A minibinder against a fumarylacetoacetase-like protein from Muribaculaceae

A phenylalanine stood out on one face of the target, a fumarylacetoacetase-like C-terminal domain-containing protein from Muribaculaceae. It lay in a helical stretch with a lysine, an arginine and a tyrosine, beside loops bearing a leucine and more basic side chains. Variants of a 93-residue helical minibinder were compared against this target. Nothing described here was measured, and every structure and outcome was a computed prediction.

Target sequence: MKIIRLTGSEPLSDIDFHPDSALLLPGRPLFYPDFGGDWHACLFLAIRINRLGKSVSEKFASRYYDSFSLALHFIPVDPSAMPPGVLSGLDSSITHGSWLSAAQLAGGVTIAADCQPCCPAGFTLPSDTDVNRVIARVSTYTTLRMGDILLLPLPVSPLPLSPRTHIALSAADTAIISLKIV

Starting binder sequence: MLERMRKVKNKLSKEGKRKFKEFLEALRKAHLEGKVGKMLSEFDKFLNEVIDPDDKAAFDVLIDLLAILDNADSKELFEKGDKLVKDAIKVVS

A model of the two together, with the target as the first chain:
């Protein structure tokens, strides 16, 4: 499996690919890197691909996913700290929460970090239309396989990382991520 | 699977049935050449031309067939895959 991350909020934004070794399994601690300077975490909507697909048209795209979560991507605060190819290949640089259905995320969703709402006023999650457009674009370049994870950025300020701390994320009053930083 | 293929065929126009048979014949050729994964783009073209986007059952049986063929990694599975596609072609003919 692989991780496919959009670098911006637009369906046509740049795409970065991450190997499965970049995945920090849910519940596992993050070891704060002793390189790269200061680090922070960027927040994403995670979407799990459930079917084999290539060059998927937008009108069929909704058949290729049924599961959602939140995800964090750990990167240096200074984007020039290392080459982009090294950043996308870093071990344990992406984690996600438990997989949820669309119904579990339906309605006005408030995303909170450590019990503090962290999204702008009027925020809504990316729509099915947005997800479908991204799937259509991404599947032009790479074959989607069952278990692949698609990450769409959310308009949340990066969360600072510090050793010996915790980050807890919730959506719609549901605990999604509990991350211990060592 | 063959009965599910028959149900898909029975919903199609004469032109749709012709395109379905053509797709399955191309899929069989790709299977015999070990190139089923490359048929995924042709699958999307077929869906757009022939299959109602709201027909989940038709989509599911077609993707199930592709997955069976793409995962055929033994002589036994390869031969079963070829027989399955040949039988599917007969059903839609």
């Amino acid at each position: 499996m692989k991780i496919i991350r959009l670098t911006g909020s637009e369906p046509l934004s740049d795409i970065d690919f991450h190997p499965d070794s970049a995945l920090l399994l849910p519940g596992r601690p993050l070891f704060y890197p002793d390189f790269g300077g200061d680090w922070h975490a960027c927040l994403f909507l995670a979407i799990r691909i459930n079917r084999l697909g290539k060059s998927v048209s937008e009108k069929f795209a909704s058949r290729y996913y049924d599961s959602f979560s939140l995800a964090l991507h750990f990167i240096p605060v200074d984007p020039s700290a290392m080459p982009p190819g090294v950043l996308s290949g870093l071990d344990s640089s992406i984690t996600h929460g438990s997989w949820l259905s669309a119904a579990q995320l339906a309605g006005g969703v408030t995303i909170a970090a450590d019990c503090q709402p962290c999204c702008p006023a009027g925020f809504t999650l990316p729509s099915d239309t947005d997800v479908n457009r991204v799937i259509a674009r991404v599947s032009t370049y790479t074959t989607l396989r069952m278990g692949d994870i698609l990450l769409l950025p959310l308009p949340v300020s990066p969360l600072p990382l510090s050793p010996r701390t915790h980050i807890a994320l919730s959506a719609a009053d549901t605990a999604i991520i509990s991350l211990k930083i060592v | 699977m063959l009965e599910r293929m028959r149900k898909v065929k029975n919903k199609l126009s004469k032109e749709g049935k012709r395109k379905f048979k053509e797709f399955l014949e191309a899929l069989r050729k790709a299977h015999l050449e070990g190139k089923v994964g490359k048929m995924l783009s042709e699958f999307d073209k077929f869906l757009n031309e022939v299959i109602d986007p709201d027909d989940k059952a038709a989509f599911d049986v077609l993707i199930d067939l592709l997955a069976i063929l793409d995962n055929a990694d033994s002589k036994e599975l390869f031969e079963k895959g070829d027989k399955l596609v040949k039988d599917a072609i007969k059903v839609v003919s």

Each variant carried one replacement and was compared with its parent, the best design up to that point. The first parent was the starting binder, which could not be placed on the target with confidence.

With K56Y, in helix 4 of the binder, predicted binding got worse. A flexible, positively charged side chain gave way to an aromatic ring, but neither design had a reliable position on the target, so contacts could not explain the decline. The lysine was retained.

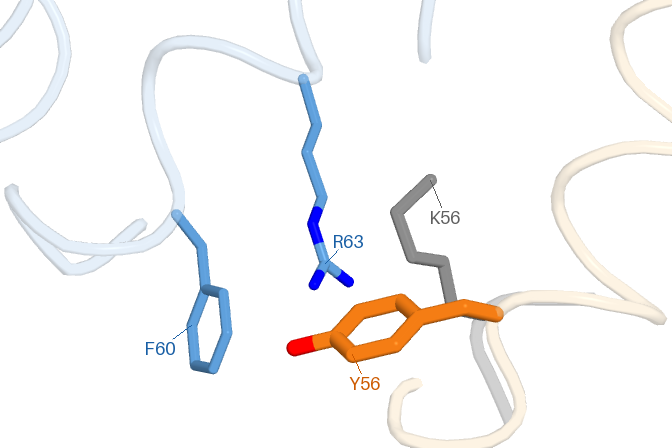
K56Y near target F60 and R63, with the parent laid onto the variant's pose, the old side chain in gray, the new one in orange and target residues in blue. These views use one predicted model apiece and draw its polar contacts as dashes; a bond that most other predictions lack is treated as absent in the text.

For D60E, also in helix 4, computed binding was lower. The replacement preserved the negative charge and lengthened the side chain by one methylene group. The binder's placement remained uncertain, leaving no structural account of the difference, and the aspartate stayed.

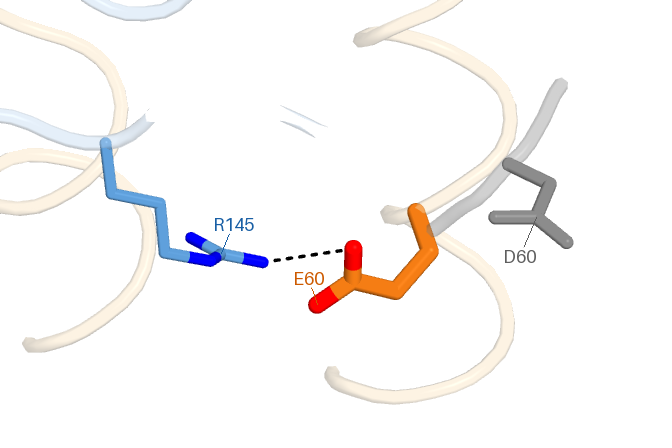
D60E and target R145, with the parent superimposed on the variant's pose.

The L47D variant, altered in helix 3, was predicted to engage the target less strongly than the parent. It exchanged a hydrophobic side chain for a short carboxylate, which is costly to remove from water. Without a dependable model of either complex, that cost was only a possible cause. The starting binder remained the parent.

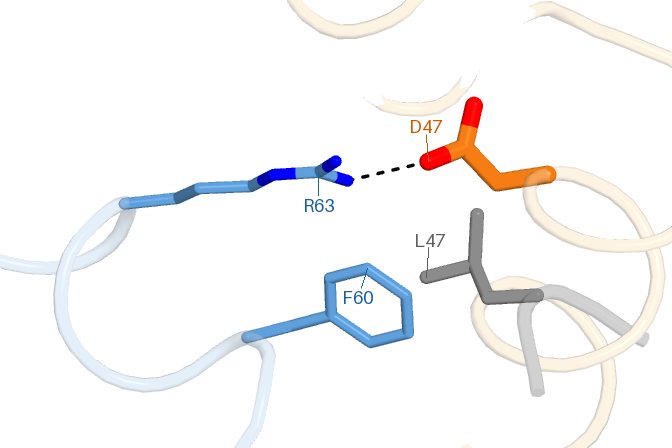
L47D with target F60 and R63.

When it came to L40F, in helix 3, modelled binding got better. The binder now took up a well-defined position, with its new ring resting against L52 and K54 in a target loop. A phenyl ring offers a broader face than leucine, and it probably made a better partner for the target's leucine and the hydrocarbon stem of its lysine. L40F was carried forward.

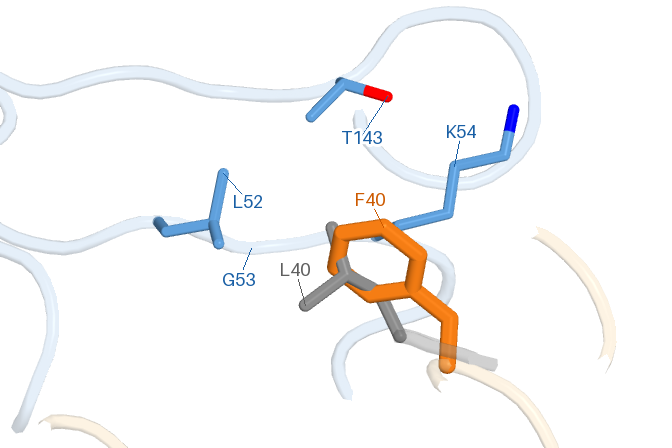
L40F beside target L52, G53, K54 and T143.

For D54P, in the binder loop preceding helix 4, predicted binding was lower. In the parent, D54 was joined to target R63 by a backbone hydrogen bond, whereas the proline variant could no longer be placed reliably. Proline restricts the backbone and lacks an amide hydrogen, so it may have disturbed the loop shape that supported this bond. The replacement was dropped.

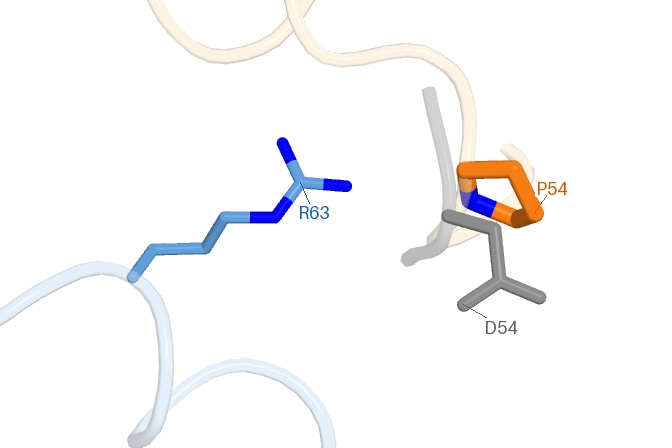
D54P with target R63.

The I63N variant was predicted to engage the target far more strongly than the parent. The isoleucine, in helix 4, had simply lain against target R51. Asparagine preserved that contact and added a hydrogen bond to the backbone of target L52, while binder F40 gained contact with target G53. Loops often leave backbone groups free for a partner, and the small amide probably satisfied one of these while seating the binder more closely. I63N joined L40F in the parent.

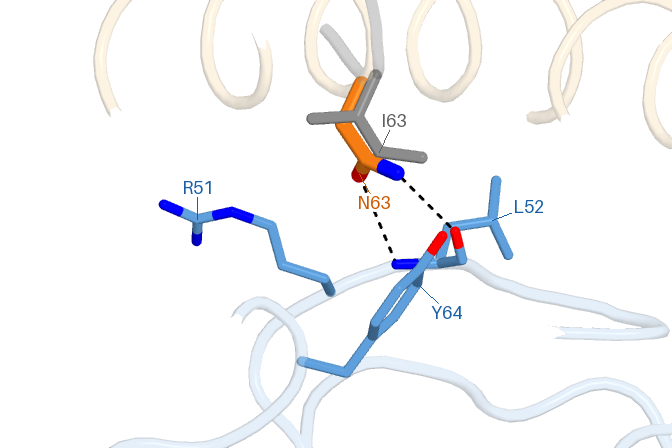
I63N among target R51, L52 and Y64.

With K56Q, computed binding got worse. The binder's lysine had rested against target R63, close to the like charge of target R51. Glutamine removed that apparent repulsion, stayed in contact with R63 and formed a hydrogen bond to it. These seemingly favorable changes did not explain the result, and the lysine was kept.

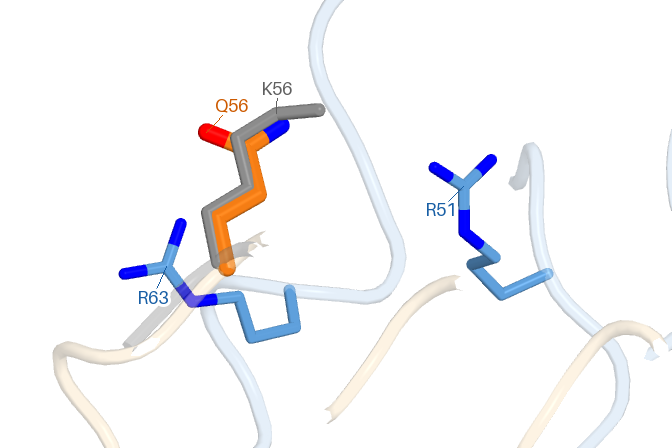
K56Q with target R51 and R63.

For I51G, in the binder loop following helix 3, predicted binding was much lower. Isoleucine had packed against target F60, but glycine only grazed that ring and the neighboring K59. Binder N48 also lost its packing and backbone hydrogen bond with target K59, and binder D54 lost its backbone hydrogen bond with target R63. The spread of the losses suggested that the branched side chain both covered the ring and steadied the loop. The parent was unchanged.

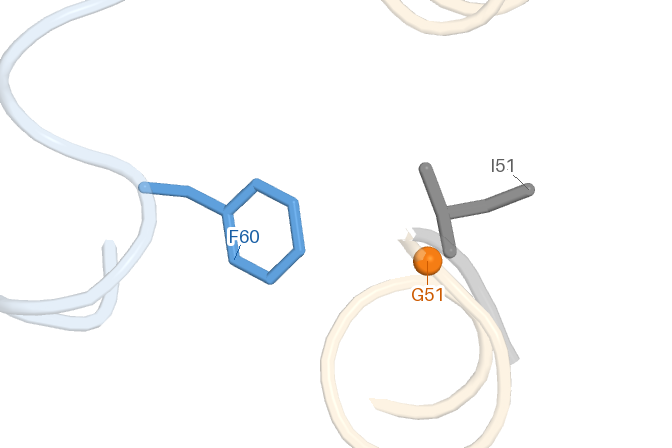
I51G beside target F60.

The K56D variant engaged the modelled target far less strongly than the parent did. Aspartate formed a salt bridge with target R63 in place of the lysine's packing, and the like-charge pairing with target R51 disappeared. Charge complementarity would have suggested a gain, so the contacts gave no clear reason for the loss. Lysine stayed, having ranked above tyrosine, glutamine and aspartate.

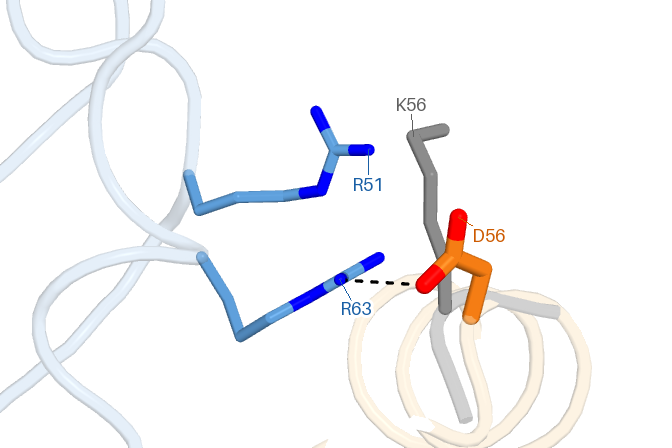
K56D with target R51 and R63.

When it came to L47Q, predicted binding got much worse. Glutamine still touched target F60, as leucine had, but binder F59 lost contact with that ring and binder F40 lost contact with target G53. A polar amide was probably a poor substitute within the hydrophobic group around the target's phenylalanine, a reading consistent with the earlier aspartate variant. Leucine was retained.

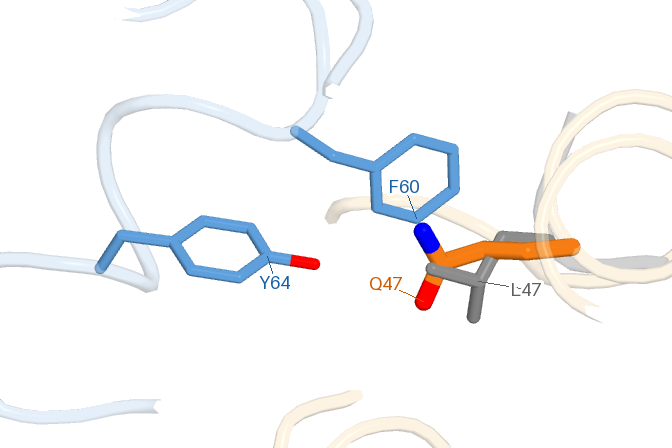
L47Q near target F60 and Y64.

For F59I, in helix 4, computed binding was much lower. The binder's phenylalanine had reached target R51, F60, R63 and Y64, and with isoleucine the complex was no longer well defined. A flat ring can lie against both aromatic and arginine side chains, and the shorter, branched replacement presumably could not span them. The phenylalanine stayed.

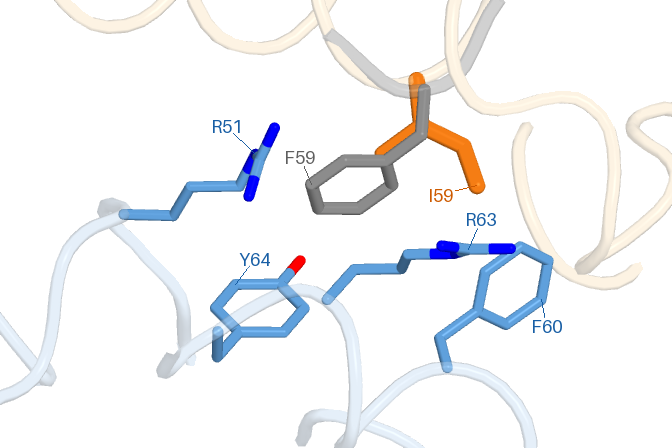
F59I among target R51, F60, R63 and Y64.

The R18K variant was predicted to engage the target about as strongly as the parent. This position lay in helix 2, where neither side chain made a lasting contact with the target. Little effect would be expected from an exchange of basic residues away from the interface, and the replacement was not carried forward.

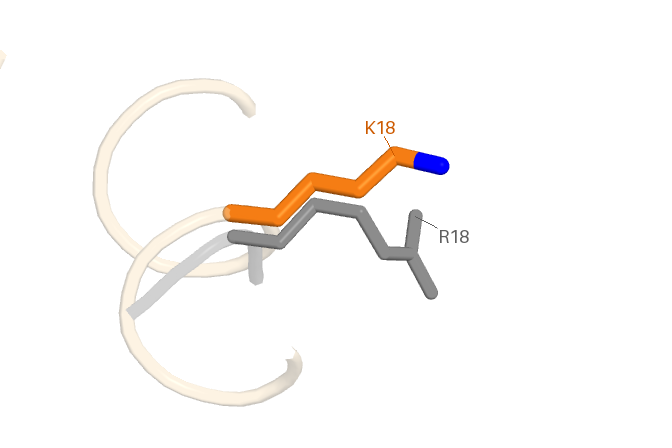
R18K, with no target residue near enough to be drawn.

With D70Y, in helix 4, modelled binding got better. Aspartate had touched target L52 and formed a salt bridge with target R145. Tyrosine gave up the charge pair but packed against both residues and made a hydrogen bond to R145. Salt bridges exposed to water often contribute little, and a ring combining broad contact with a polar tip plausibly suited this leucine and arginine better. D70Y was added to the parent.

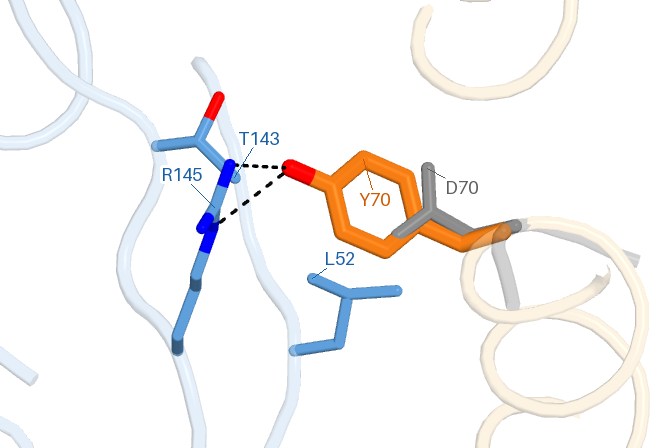
D70Y with target L52, T143 and R145.

For L47W, predicted binding was much lower. Tryptophan maintained the contact with target F60, but binder F59 came away from that ring and binder N48 no longer packed against target K59. The large indole appeared to hold its own place at the expense of its neighbors, and it was not adopted.

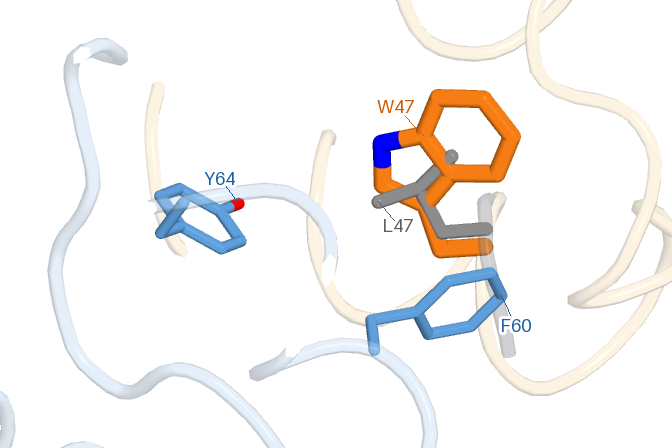
L47W near target F60 and Y64.

The L47F variant was predicted to engage the target far less strongly than the parent. The new ring met target F60, yet binder I51 and F59 both lost contact with that residue, and binder P53 lost contact with target K59. Since polar and aromatic replacements had all fared worse, position 47 seemed to need both the hydrophobicity and the moderate size of leucine, which was kept.

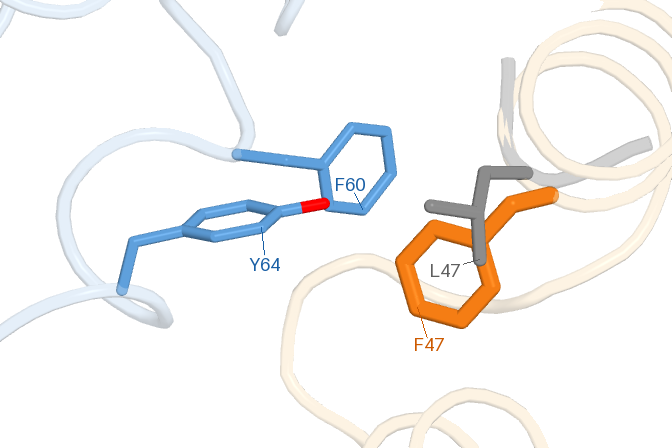
L47F near target F60 and Y64.

The best design overall was L40F/I63N/D70Y. Its predicted binding was far better than that of the starting binder, and its interface was modelled with confidence.

Final binder sequence: MLERMRKVKNKLSKEGKRKFKEFLEALRKAHLEGKVGKMFSEFDKFLNEVIDPDDKAAFDVLNDLLAILYNADSKELFEKGDKLVKDAIKVVS

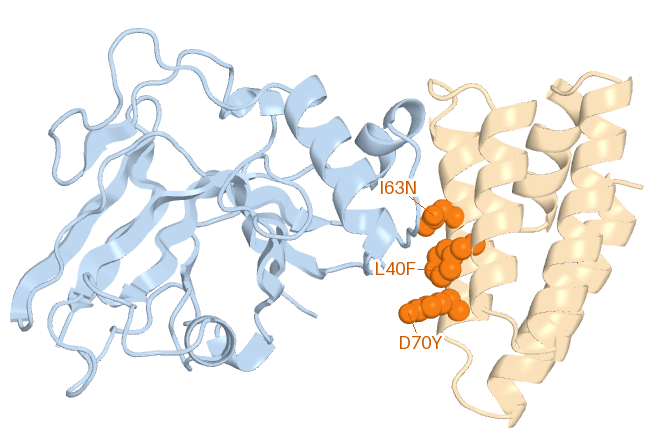
The whole final complex, with the target in pale blue, the binder in pale orange and the side chains of L40F/I63N/D70Y as orange spheres.

Taken together, the predictions favored a binder that surrounded target F60 with closely fitted hydrophobic side chains: leucine at binder position 47, isoleucine at 51 and phenylalanine at 59, the last also reaching target R51, R63 and Y64. Backbone hydrogen bonds bordered this cluster, linking binder N48 to target K59 and binder P53 and D54 to target R63. Around target L52, the preferred binder residues were phenylalanine at 40, a small amide at 63 to bond with the target's backbone, and tyrosine at 70 to meet target R145 as well, with binder L66 adding nonpolar contact. Aspartate, which paired with target R51 in the final model, was preferred to glutamate at binder position 60, and lysine was preferred at 56 for reasons the contacts left unclear.

The predictions disfavored polar or aromatic side chains at binder position 47, glycine at 51, proline at 54 and loss of the ring at 59. They also gave no support to choosing acids merely because the site was basic: at both 56 and 70, an aspartate that formed a salt bridge ranked below a longer side chain that lay against the target's arginine.